# Minibinder against the DbpA/CsdA RNA-binding domain protein

The target is the DEAD box helicase DbpA/CsdA RNA-binding domain-containing protein from Spirochaetaceae.

Target sequence: MSNKNQEFSELNESLEPSIKSILESIKSSSDLETLLLYKKLFKKNVPLNLRSYVSAFLLKEYLGKPRRKNTKKAGEKSIFINIGKNRRVYPSDLIQLVSKTAEIEKESIGNIKILDNYSFVNVAGEKADKVVSALDSTEYRGRKLTVNFAKKDI

Starting binder: GLNEDDIPDSPEGLRRSIAEDRRMGRFWDENAAEEDSEDQRRRYRNMAEQFRQRAAAMQRRLDALQ

Structure prediction before any mutation:
């Protein structure tokens, strides 16, 4: 009995922040029509008596903490990009450019520093090669990008 | 390489961009000094040299305006 209660409490503490974030996202949704489409699809494909069980399954499989952790957190690497304030680039612009073009999660993107003609974007170290390969020599806001990783942070 | 269409027209803009490029030259030299791979070290040194060359070109332009 105490083992089951402790397991529930630990799971609740680990999941509560994620659930809260989902609820806030629903309340502030900028794409309500897409959300309503998925709601309709869910109702079409899931019998009424199983909907709470589908929710529980998704919570367990996709929001539960993995038992297995990566043994080491990869260090961040700094990515140099030859565009900056003179082209009216803001941090959100670089987050979108990097995440979309390199097809990486926004959570893999860390601190961003923007200078007049250059920017530095920190990314998870294991993603740095992918980011450089995807962005280097591409055109952005009328500029051919020169992208490279740096061993040191600026 | 480095874009020339971003070179400022004014003395104040030139001074600031020269200082920024010289700082970038030092930054890439520092990266080269800590890099074990000869190929990557050479790439870092090439970047540093490009920044120094652009700073020198902007310095010549600034001198011509004065």
């Amino acid at each position: 009995m105490s083992n089951k209660n402790q397991e529930f409490s630990e799971l609740n503490e680990s999941l509560e922040p994620s659930i809260k974030s989902i609820l806030e996202s629903i309340k502030s949704s900028s794409d309500l029509e897409t959300l309503l489409l998925y709601k309709k699809l869910f109702k079409k494909n899931v019998p009424l008596n199983l909907r709470s069980y589908v929710s529980a399954f998704l919570l367990k499989e996709y929001l539960g903490k993995p038992r297995r952790k990566n043994t080491k957190k990869a260090g961040e690497k700094s990515i140099f990009i030859n565009i900056g304030k003179n082209r009216r680039v803001y941090p959100s612009d670089l987050i979108q450019l990097v995440s979309k073009t390199a097809e990486i999660e926004k959570e893999s993107i860390g601190n961003i520093k923007i200078l007049d003609n250059y920017s530095f974007v920190n990314v998870a170290g294991e993603k740095a090669d992918k980011v450089v390969s995807a962005l280097d020599s591409t055109e952005y806001r009328g500029r051919k990008l020169t992208v490279n990783f740096a061993k040191k942070d600026i | 390489g480095l874009n020339e269409d971003d070179i400022p027209d004014s003395p104040e803009g030139l001074r600031r961009s020269i200082a920024e490029d010289r700082r970038m030259g030092r930054f890439w030299d520092e990266n080269a000094a800590e890099e074990d791979s000869e190929d990557q070290r050479r790439r870092y040194r090439n970047m540093a040299e490009q920044f120094r060359q652009r700073a020198a070109a902007m310095q010549r332009r600034l001198d011509a305006l004065q």

Every structure and every binding effect described here was predicted by computer; none was measured in the laboratory.

## Aromatic side chains on the two helices

The first mutant combined two substitutions, F27L on helix 1 and F51W on helix 2. In the parent, the binder's F27 lay against the target's F120, A150, K152, D153 and I154, while F51 sat on F80 and Y118.

F27L with F51W, compared with the parent, was predicted to reduce affinity for the target, so the parent stayed as it was. The model gave no reliable placement for either new side chain. Leucine does lack the aromatic ring of phenylalanine, but with two changes made together, the loss cannot be assigned to one of them.

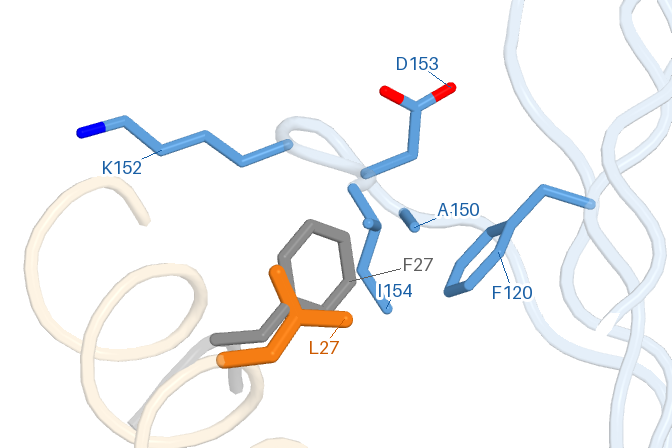
Close-up of F27L, with the old side chain in gray, the new one in orange and target residues F120, A150, K152, D153 and I154 in blue. The close-ups each come from a single predicted structure, whose polar contacts are dashed; the discussion ignores those that don't recur across predictions.

## The start of helix 2 and the middle of helix 1

Q40L replaced a polar residue near the start of helix 2 with a greasy one. Q40 had only grazed the target's N148 and F149.

With Q40L adopted, the binder was predicted to bind the target as before, and the parent was kept. L40 made no lasting contact. Elsewhere, E20 touched D116 and formed a hydrogen bond to Y118 through its own backbone, and R43 hydrogen-bonded to N148. The old side chain had contributed little, which probably explains why losing it cost little.

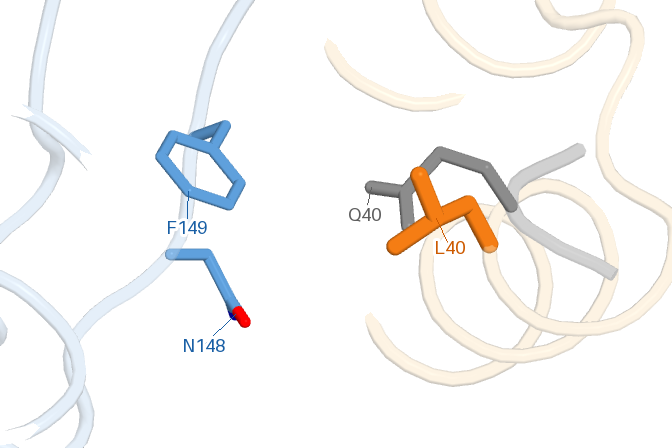
Close-up of Q40L beside target residues N148 and F149.

The next mutant carried R23Y, on helix 1. The parent's R23 rested against I154, in a loop of the target.

Once R23Y was introduced, the binder became neither a tighter nor a weaker binder by prediction, and the parent did not change. Y23 rested against I154 just as R23 had, and E20 made the same two new contacts seen with Q40L. An aromatic ring was apparently as good a partner for I154 as the long arginine chain.

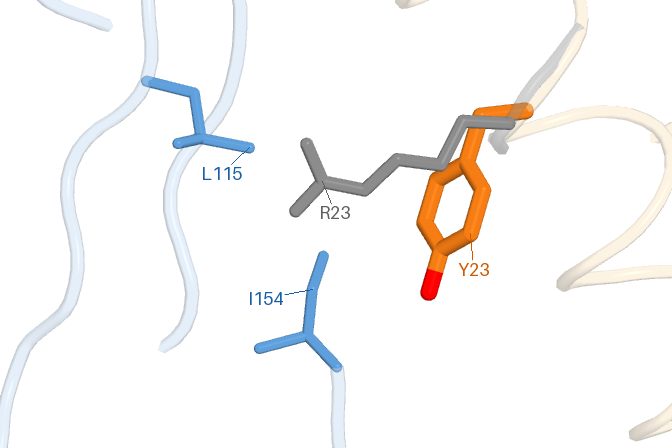
Close-up of R23Y beside target residues L115 and I154.

## Position 27, against F120, A150 and K152

F27Y changed the helix 1 residue from the first mutant again, this time alone and by adding only a hydroxyl group. F27 still touched F120, A150, K152, D153 and I154.

F27Y was predicted to render the binder more potent than the parent at binding the target, and it became the new parent. Y27 kept its contacts with F120, A150, K152 and I154, lost the one with D153, and gained a hydrogen bond to the backbone of K152. E34 lost its own backbone hydrogen bond to K151. The likely benefit is that tyrosine keeps the ring and adds a polar group that can pair with the target.

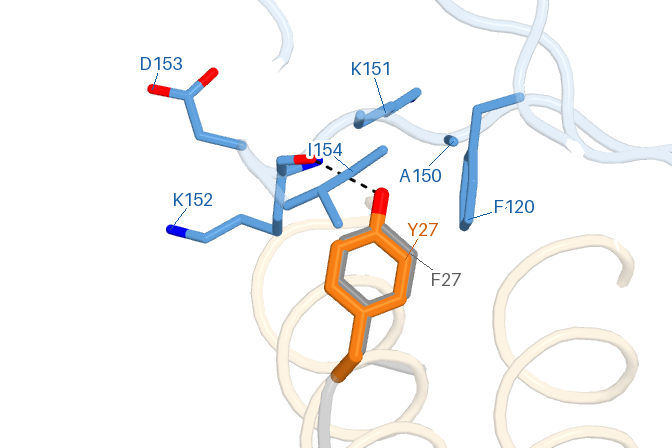
Close-up of F27Y beside target residues F120, A150, K151, K152, D153 and I154, with the old binder laid onto the new pose.

Y27R then put a positive charge at the same site, in place of the tyrosine that touched F120, A150, K152 and I154 and hydrogen-bonded to the backbone of K152.

Y27R, compared with the parent, was predicted to reduce affinity for the target sharply. It was dropped. The position of R27 could not be modelled with confidence, so its contacts are unknown. Arginine has no aromatic ring, and its positive charge would be a poor match for nearby K152, which is also positive.

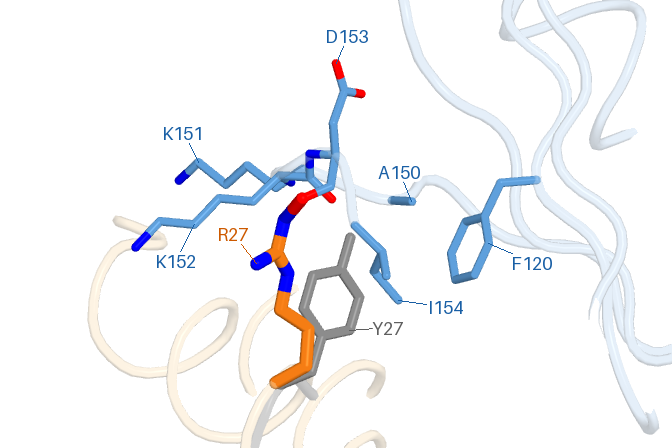
Close-up of Y27R beside target residues F120, A150, K151, K152, D153 and I154.

## Q40 and the loop before it

Q40T shortened the side chain at position 40. In this parent, Q40 formed a hydrogen bond to N148, a strand residue of the target.

With Q40T in place, the binder was predicted to bind the target more loosely, and the parent was retained. T40 had no trustworthy modelled position. Threonine is polar but shorter, so it may not have reached N148.

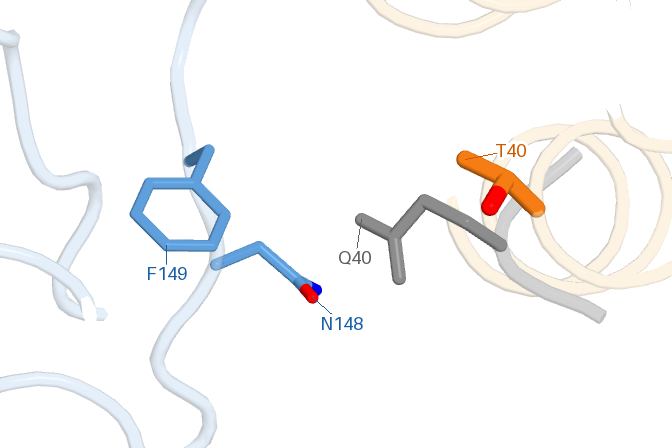
Close-up of Q40T beside target residues N148 and F149.

Another mutant paired Q40Y with E35D, in the loop between the helices. Q40 was hydrogen-bonded to N148, and E35 formed a salt bridge with the target's K151.

Once E35D and Q40Y were introduced, the binder became a weaker binder by prediction, and neither was carried forward. D35 kept the salt bridge with K151. Y40 lay against F149 instead of bonding to N148, and M47 also lost its contact with N148. Lost contacts at N148 may be the cause, though the two substitutions were never separated.

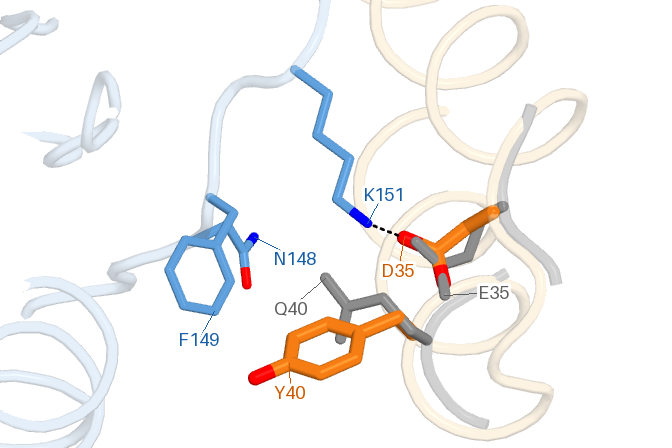
Close-up of Q40Y and E35D beside target residues N148, F149 and K151.

## The N-terminal loop and the F80 surface

Three substitutions came together next: N3E in the N-terminal loop, W28L on helix 1 and F51L on helix 2. N3 touched R143, W28 covered F80, F149 and A150, and F51 sat on F80 and Y118.

The trio was predicted to render the binder less potent than the parent at binding the target, so the parent stood. E3 had no lasting contact, L28 kept only F80, and L51 kept only Y118. M47 lost N148. There were gains too: E20 hydrogen-bonded to the backbone of N117, D21 to Y118, and R43 formed a salt bridge with D136. Leucine's smaller surface may have cost contact at F80, F149 and A150, but no single change can be blamed.

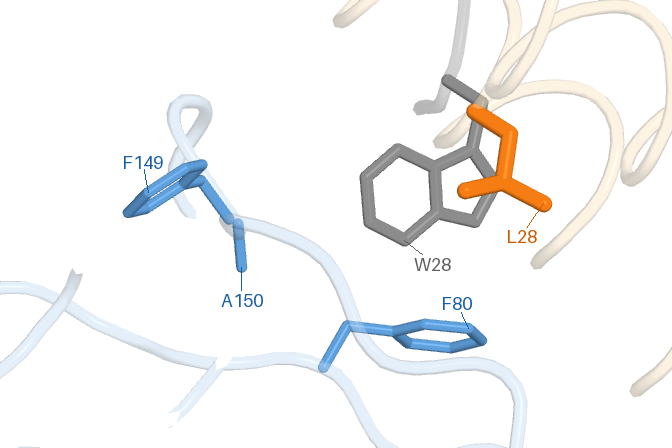
Close-up of W28L beside target residues F80, F149 and A150.

L2F enlarged a residue near the binder's N-terminus. L2 had no lasting contact with the target.

L2F, compared with the parent, was predicted to enhance affinity for the target, and it joined the parent. F2 settled against N82, a loop residue. M24 gained contact with F80, and R43 formed a salt bridge with D136, while N3 lost R143 and Y27 lost F120. The bulkier aromatic side chain probably helped by covering a surface that leucine had left bare.

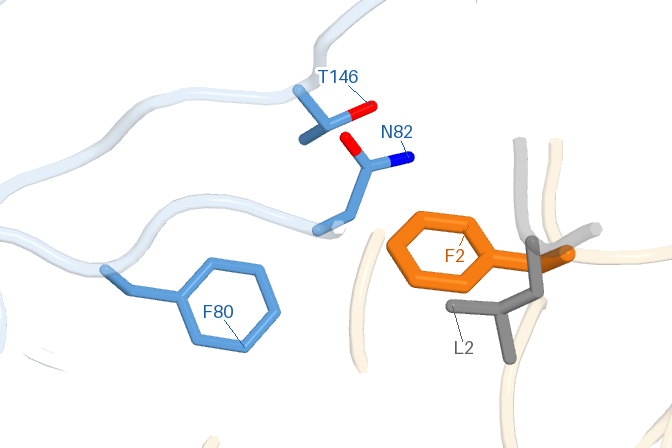
Close-up of L2F beside target residues F80, N82 and T146.

## R23 and Q40 in the new parent

R23M exchanged a charged side chain for an uncharged, flexible one. R23 now hydrogen-bonded to Y118.

With R23M adopted, the binder was predicted to bind the target more loosely, and R23 was kept. M23 made no lasting contact, and E20 lost its hydrogen bond to Y118, although Y27 regained F120. Methionine's side chain could not replace the arginine's hydrogen bond, which likely accounts for some of the loss.

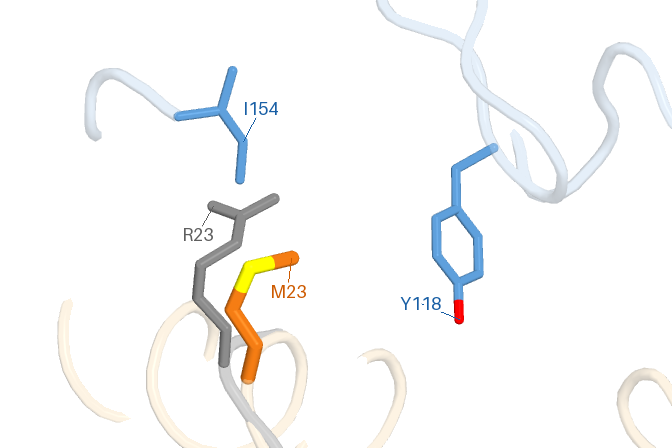
Close-up of R23M beside target residues Y118 and I154.

Q40M made a similar exchange on helix 2, where Q40 held its hydrogen bond to N148.

Once Q40M was introduced, the binder became a much weaker binder by prediction, and the parent was unchanged. M40 only brushed N148 and F149. E20 lost its hydrogen bond to Y118, M24 its contact with F80, and Y44 its contact with N148; D21 gained a hydrogen bond to Y118, and Y27 regained F120. The missing polar partner for N148 is a plausible cause, but perhaps not a full explanation for so large a drop.

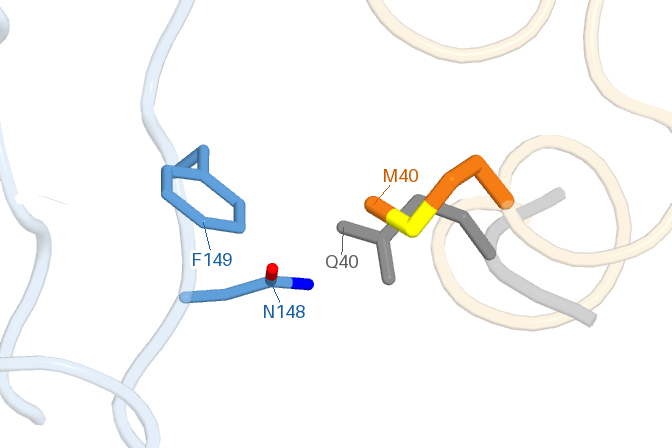
Close-up of Q40M beside target residues N148 and F149.

## Helix 1 beside D116, N117 and Y118

S17D introduced a negative charge on helix 1. S17 had made no lasting contact.

S17D was predicted to render the binder more potent than the parent at binding the target, and it was carried forward. D17 formed a hydrogen bond to N117, despite lying close to the target's D116, which is also negative. The new hydrogen bond presumably outweighed that repulsion.

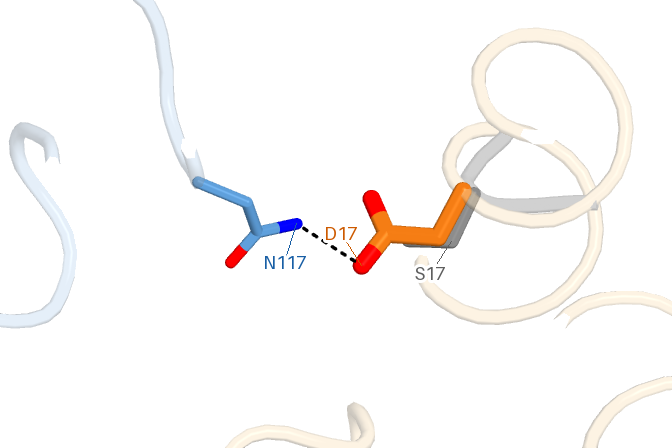
Close-up of S17D beside target residue N117.

The following mutant joined D5S in the N-terminal loop to M24A and E30D on helix 1. D5 barely reached R87, M24 covered F80 and Y118, and E30 lay against K152.

D5S, M24A and E30D together, compared with the parent, were predicted to reduce affinity for the target greatly, and all three were discarded. None of the new side chains could be placed reliably. Alanine is much smaller than methionine, so lost cover over F80 and Y118 is one possible cause, but the contributions cannot be told apart.

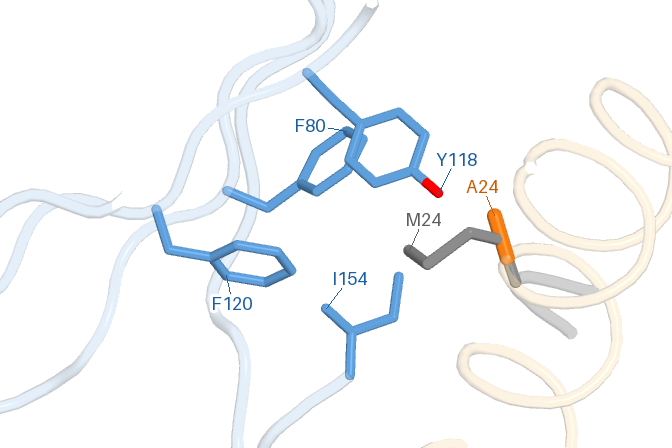
Close-up of M24A beside target residues F80, Y118, F120 and I154.

## The N-terminal loop and position 51

D5M and D6P altered neighboring loop residues, and F51L came with them on helix 2. D5 barely reached R87, D6 formed salt bridges with R87 and R143, and F51 touched F80 and Y118.

With D5M, D6P and F51L adopted, the binder was predicted to bind the target more tightly, and all three entered the parent. M5 now lay against N117, Y118 and R143, while P6 only skimmed R87 and R143. L51 kept Y118 alone. F2 gained F80, Y118 and T146; E20 lost its hydrogen bond to Y118, and M47 lost T146. The added nonpolar contact around Y118 may have repaid the lost salt bridges, although the share of each substitution is unknown.

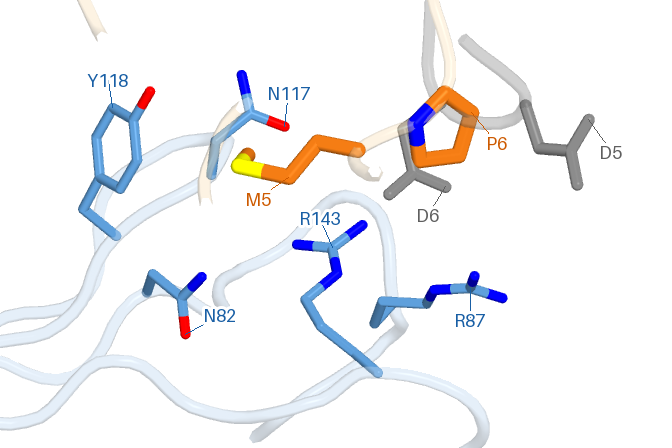
Close-up of D5M and D6P beside target residues N82, R87, N117, Y118 and R143, with the old binder laid onto the new pose.

## The acidic pair, E20 and D21

E20F removed a negative charge from helix 1. E20 had hydrogen-bonded to N117 and to the backbone of D116 and N117, and it touched Y118, even with the like charge of D116 nearby.

Once E20F was introduced, the binder became a weaker binder by prediction, and E20 stayed. F20 found no lasting contact. M24 and Y27 both lost F120, while M47 gained T146. Phenylalanine cannot make the side-chain hydrogen bonds that glutamate had made here, which fits the loss.

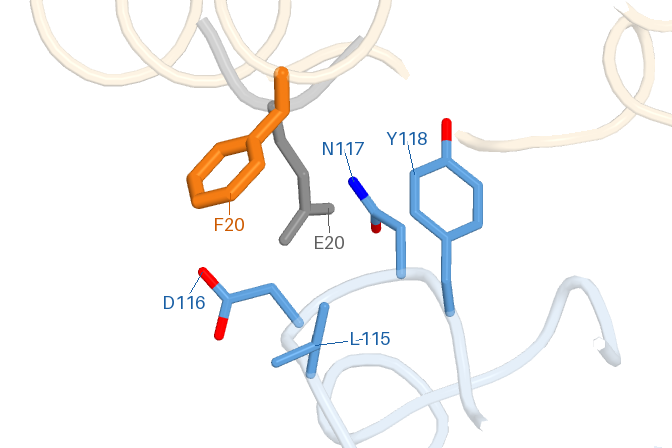
Close-up of E20F beside target residues L115, D116, N117 and Y118.

D21N swapped the neighboring acid for its neutral amide. D21 had hydrogen-bonded to Y118.

D21N was predicted to render the binder much less potent than the parent at binding the target, and it went no further. N21 made no lasting contact. D17 lost its hydrogen bond to N117, and E20 lost the one to that residue's backbone; M24 gained I154 and M47 gained T146. Losing the charge may have weakened the pairing with Y118, but the contacts do not fully explain why so small a change cost so much.

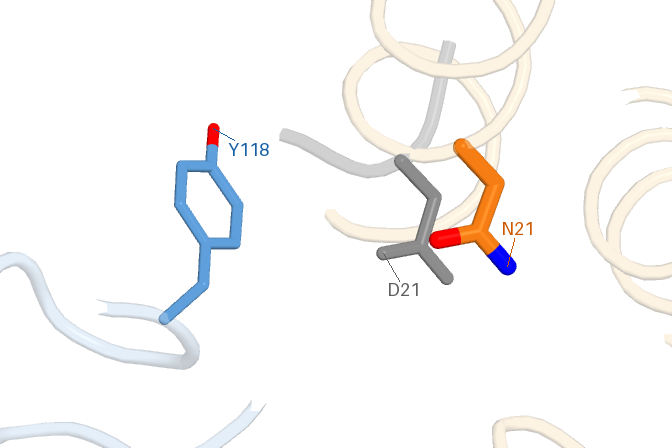
Close-up of D21N beside target residue Y118.

## R23, E34 and the lysines K151 and K152

R23M returned, now accompanied by E35A in the loop between the helices. In this parent R23 had no lasting contact, while E35 formed a salt bridge with K151.

R23M with E35A, compared with the parent, was predicted to enhance affinity for the target, and both were adopted. M23 grazed L115 and I154, and A35 barely met K151. D36 took over the salt bridge with K151, and Y44 also touched that lysine, but Q40 lost its hydrogen bond to N148. The replacement salt bridge may explain why E35 could be spared; the two effects remain unseparated.

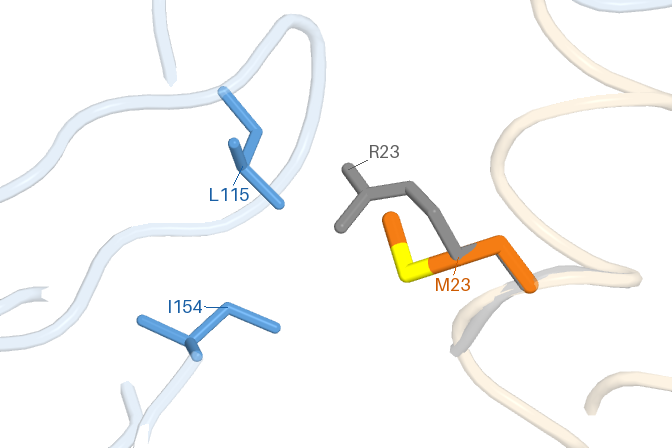
Close-up of R23M beside target residues L115 and I154, with the old binder laid onto the new pose.

E34A trimmed a helix 1 residue that touched K152 and formed a salt bridge with it.

With E34A in place, the binder was predicted to bind the target as before, so the parent kept E34. A34 only grazed K151 and K152. The salt bridge had apparently added little to the predicted binding.

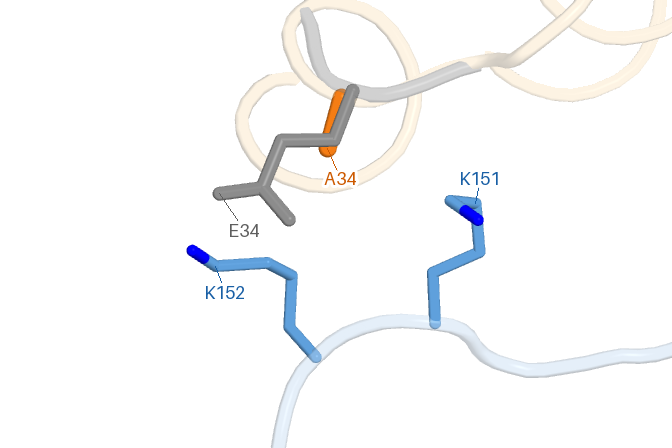
Close-up of E34A beside target residues K151 and K152.

## The final design

The last parent was the best design overall, and was predicted to bind far more tightly than the starting binder. It carried L2F, D5M, D6P, S17D, R23M, F27Y, E35A and F51L.

Final binder: GFNEMPIPDSPEGLRRDIAEDRMMGRYWDENAAEADSEDQRRRYRNMAEQLRQRAAAMQRRLDALQ

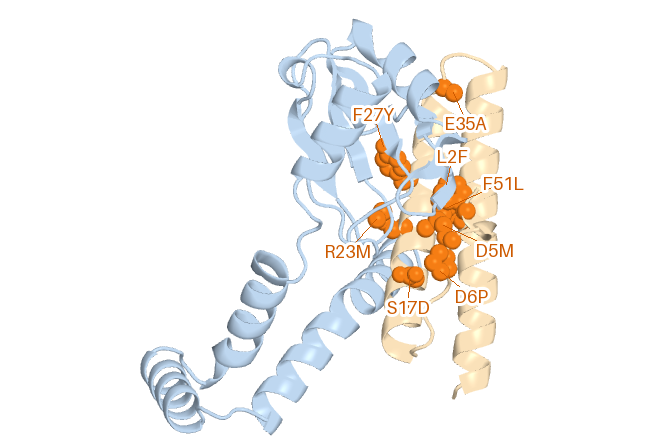
The whole final complex, with the target in pale blue, the binder in pale orange and the side chains that differ from the start as orange spheres.

## What this target wants from a binder

The predictions favor a binder whose helix 1 carries most of the interface. Position 27 needs an aromatic side chain, best of all tyrosine, which covers F120 and A150 and bonds to the backbone of K152; arginine there is to be avoided. M24 and W28 cover F80 and its neighbors, and shrinking them is a risk, though both were cut only alongside other changes.

Beside N117 and Y118, the predictions favor acids: D17, E20 and D21. Phenylalanine at 20 and even the neutral amide at 21 were unfavorable. Near K151 a negative partner appears useful, but either loop acid, E35 or D36, could supply it, and E34 was dispensable.

In the N-terminal loop, phenylalanine at position 2 is favored. Methionine at 5, proline at 6 and leucine at 51 worked as a set, so their separate values are unknown. Position 23 depended on its surroundings: methionine was unfavorable where arginine bonded to Y118, yet acceptable, alongside E35A, where it did not.

At position 40, glutamine is the safer choice. Leucine was harmless while Q40 merely grazed N148, but threonine and methionine were unfavorable once a hydrogen bond had formed, as was tyrosine paired with E35D. The final design lacks that bond, so its importance there is uncertain.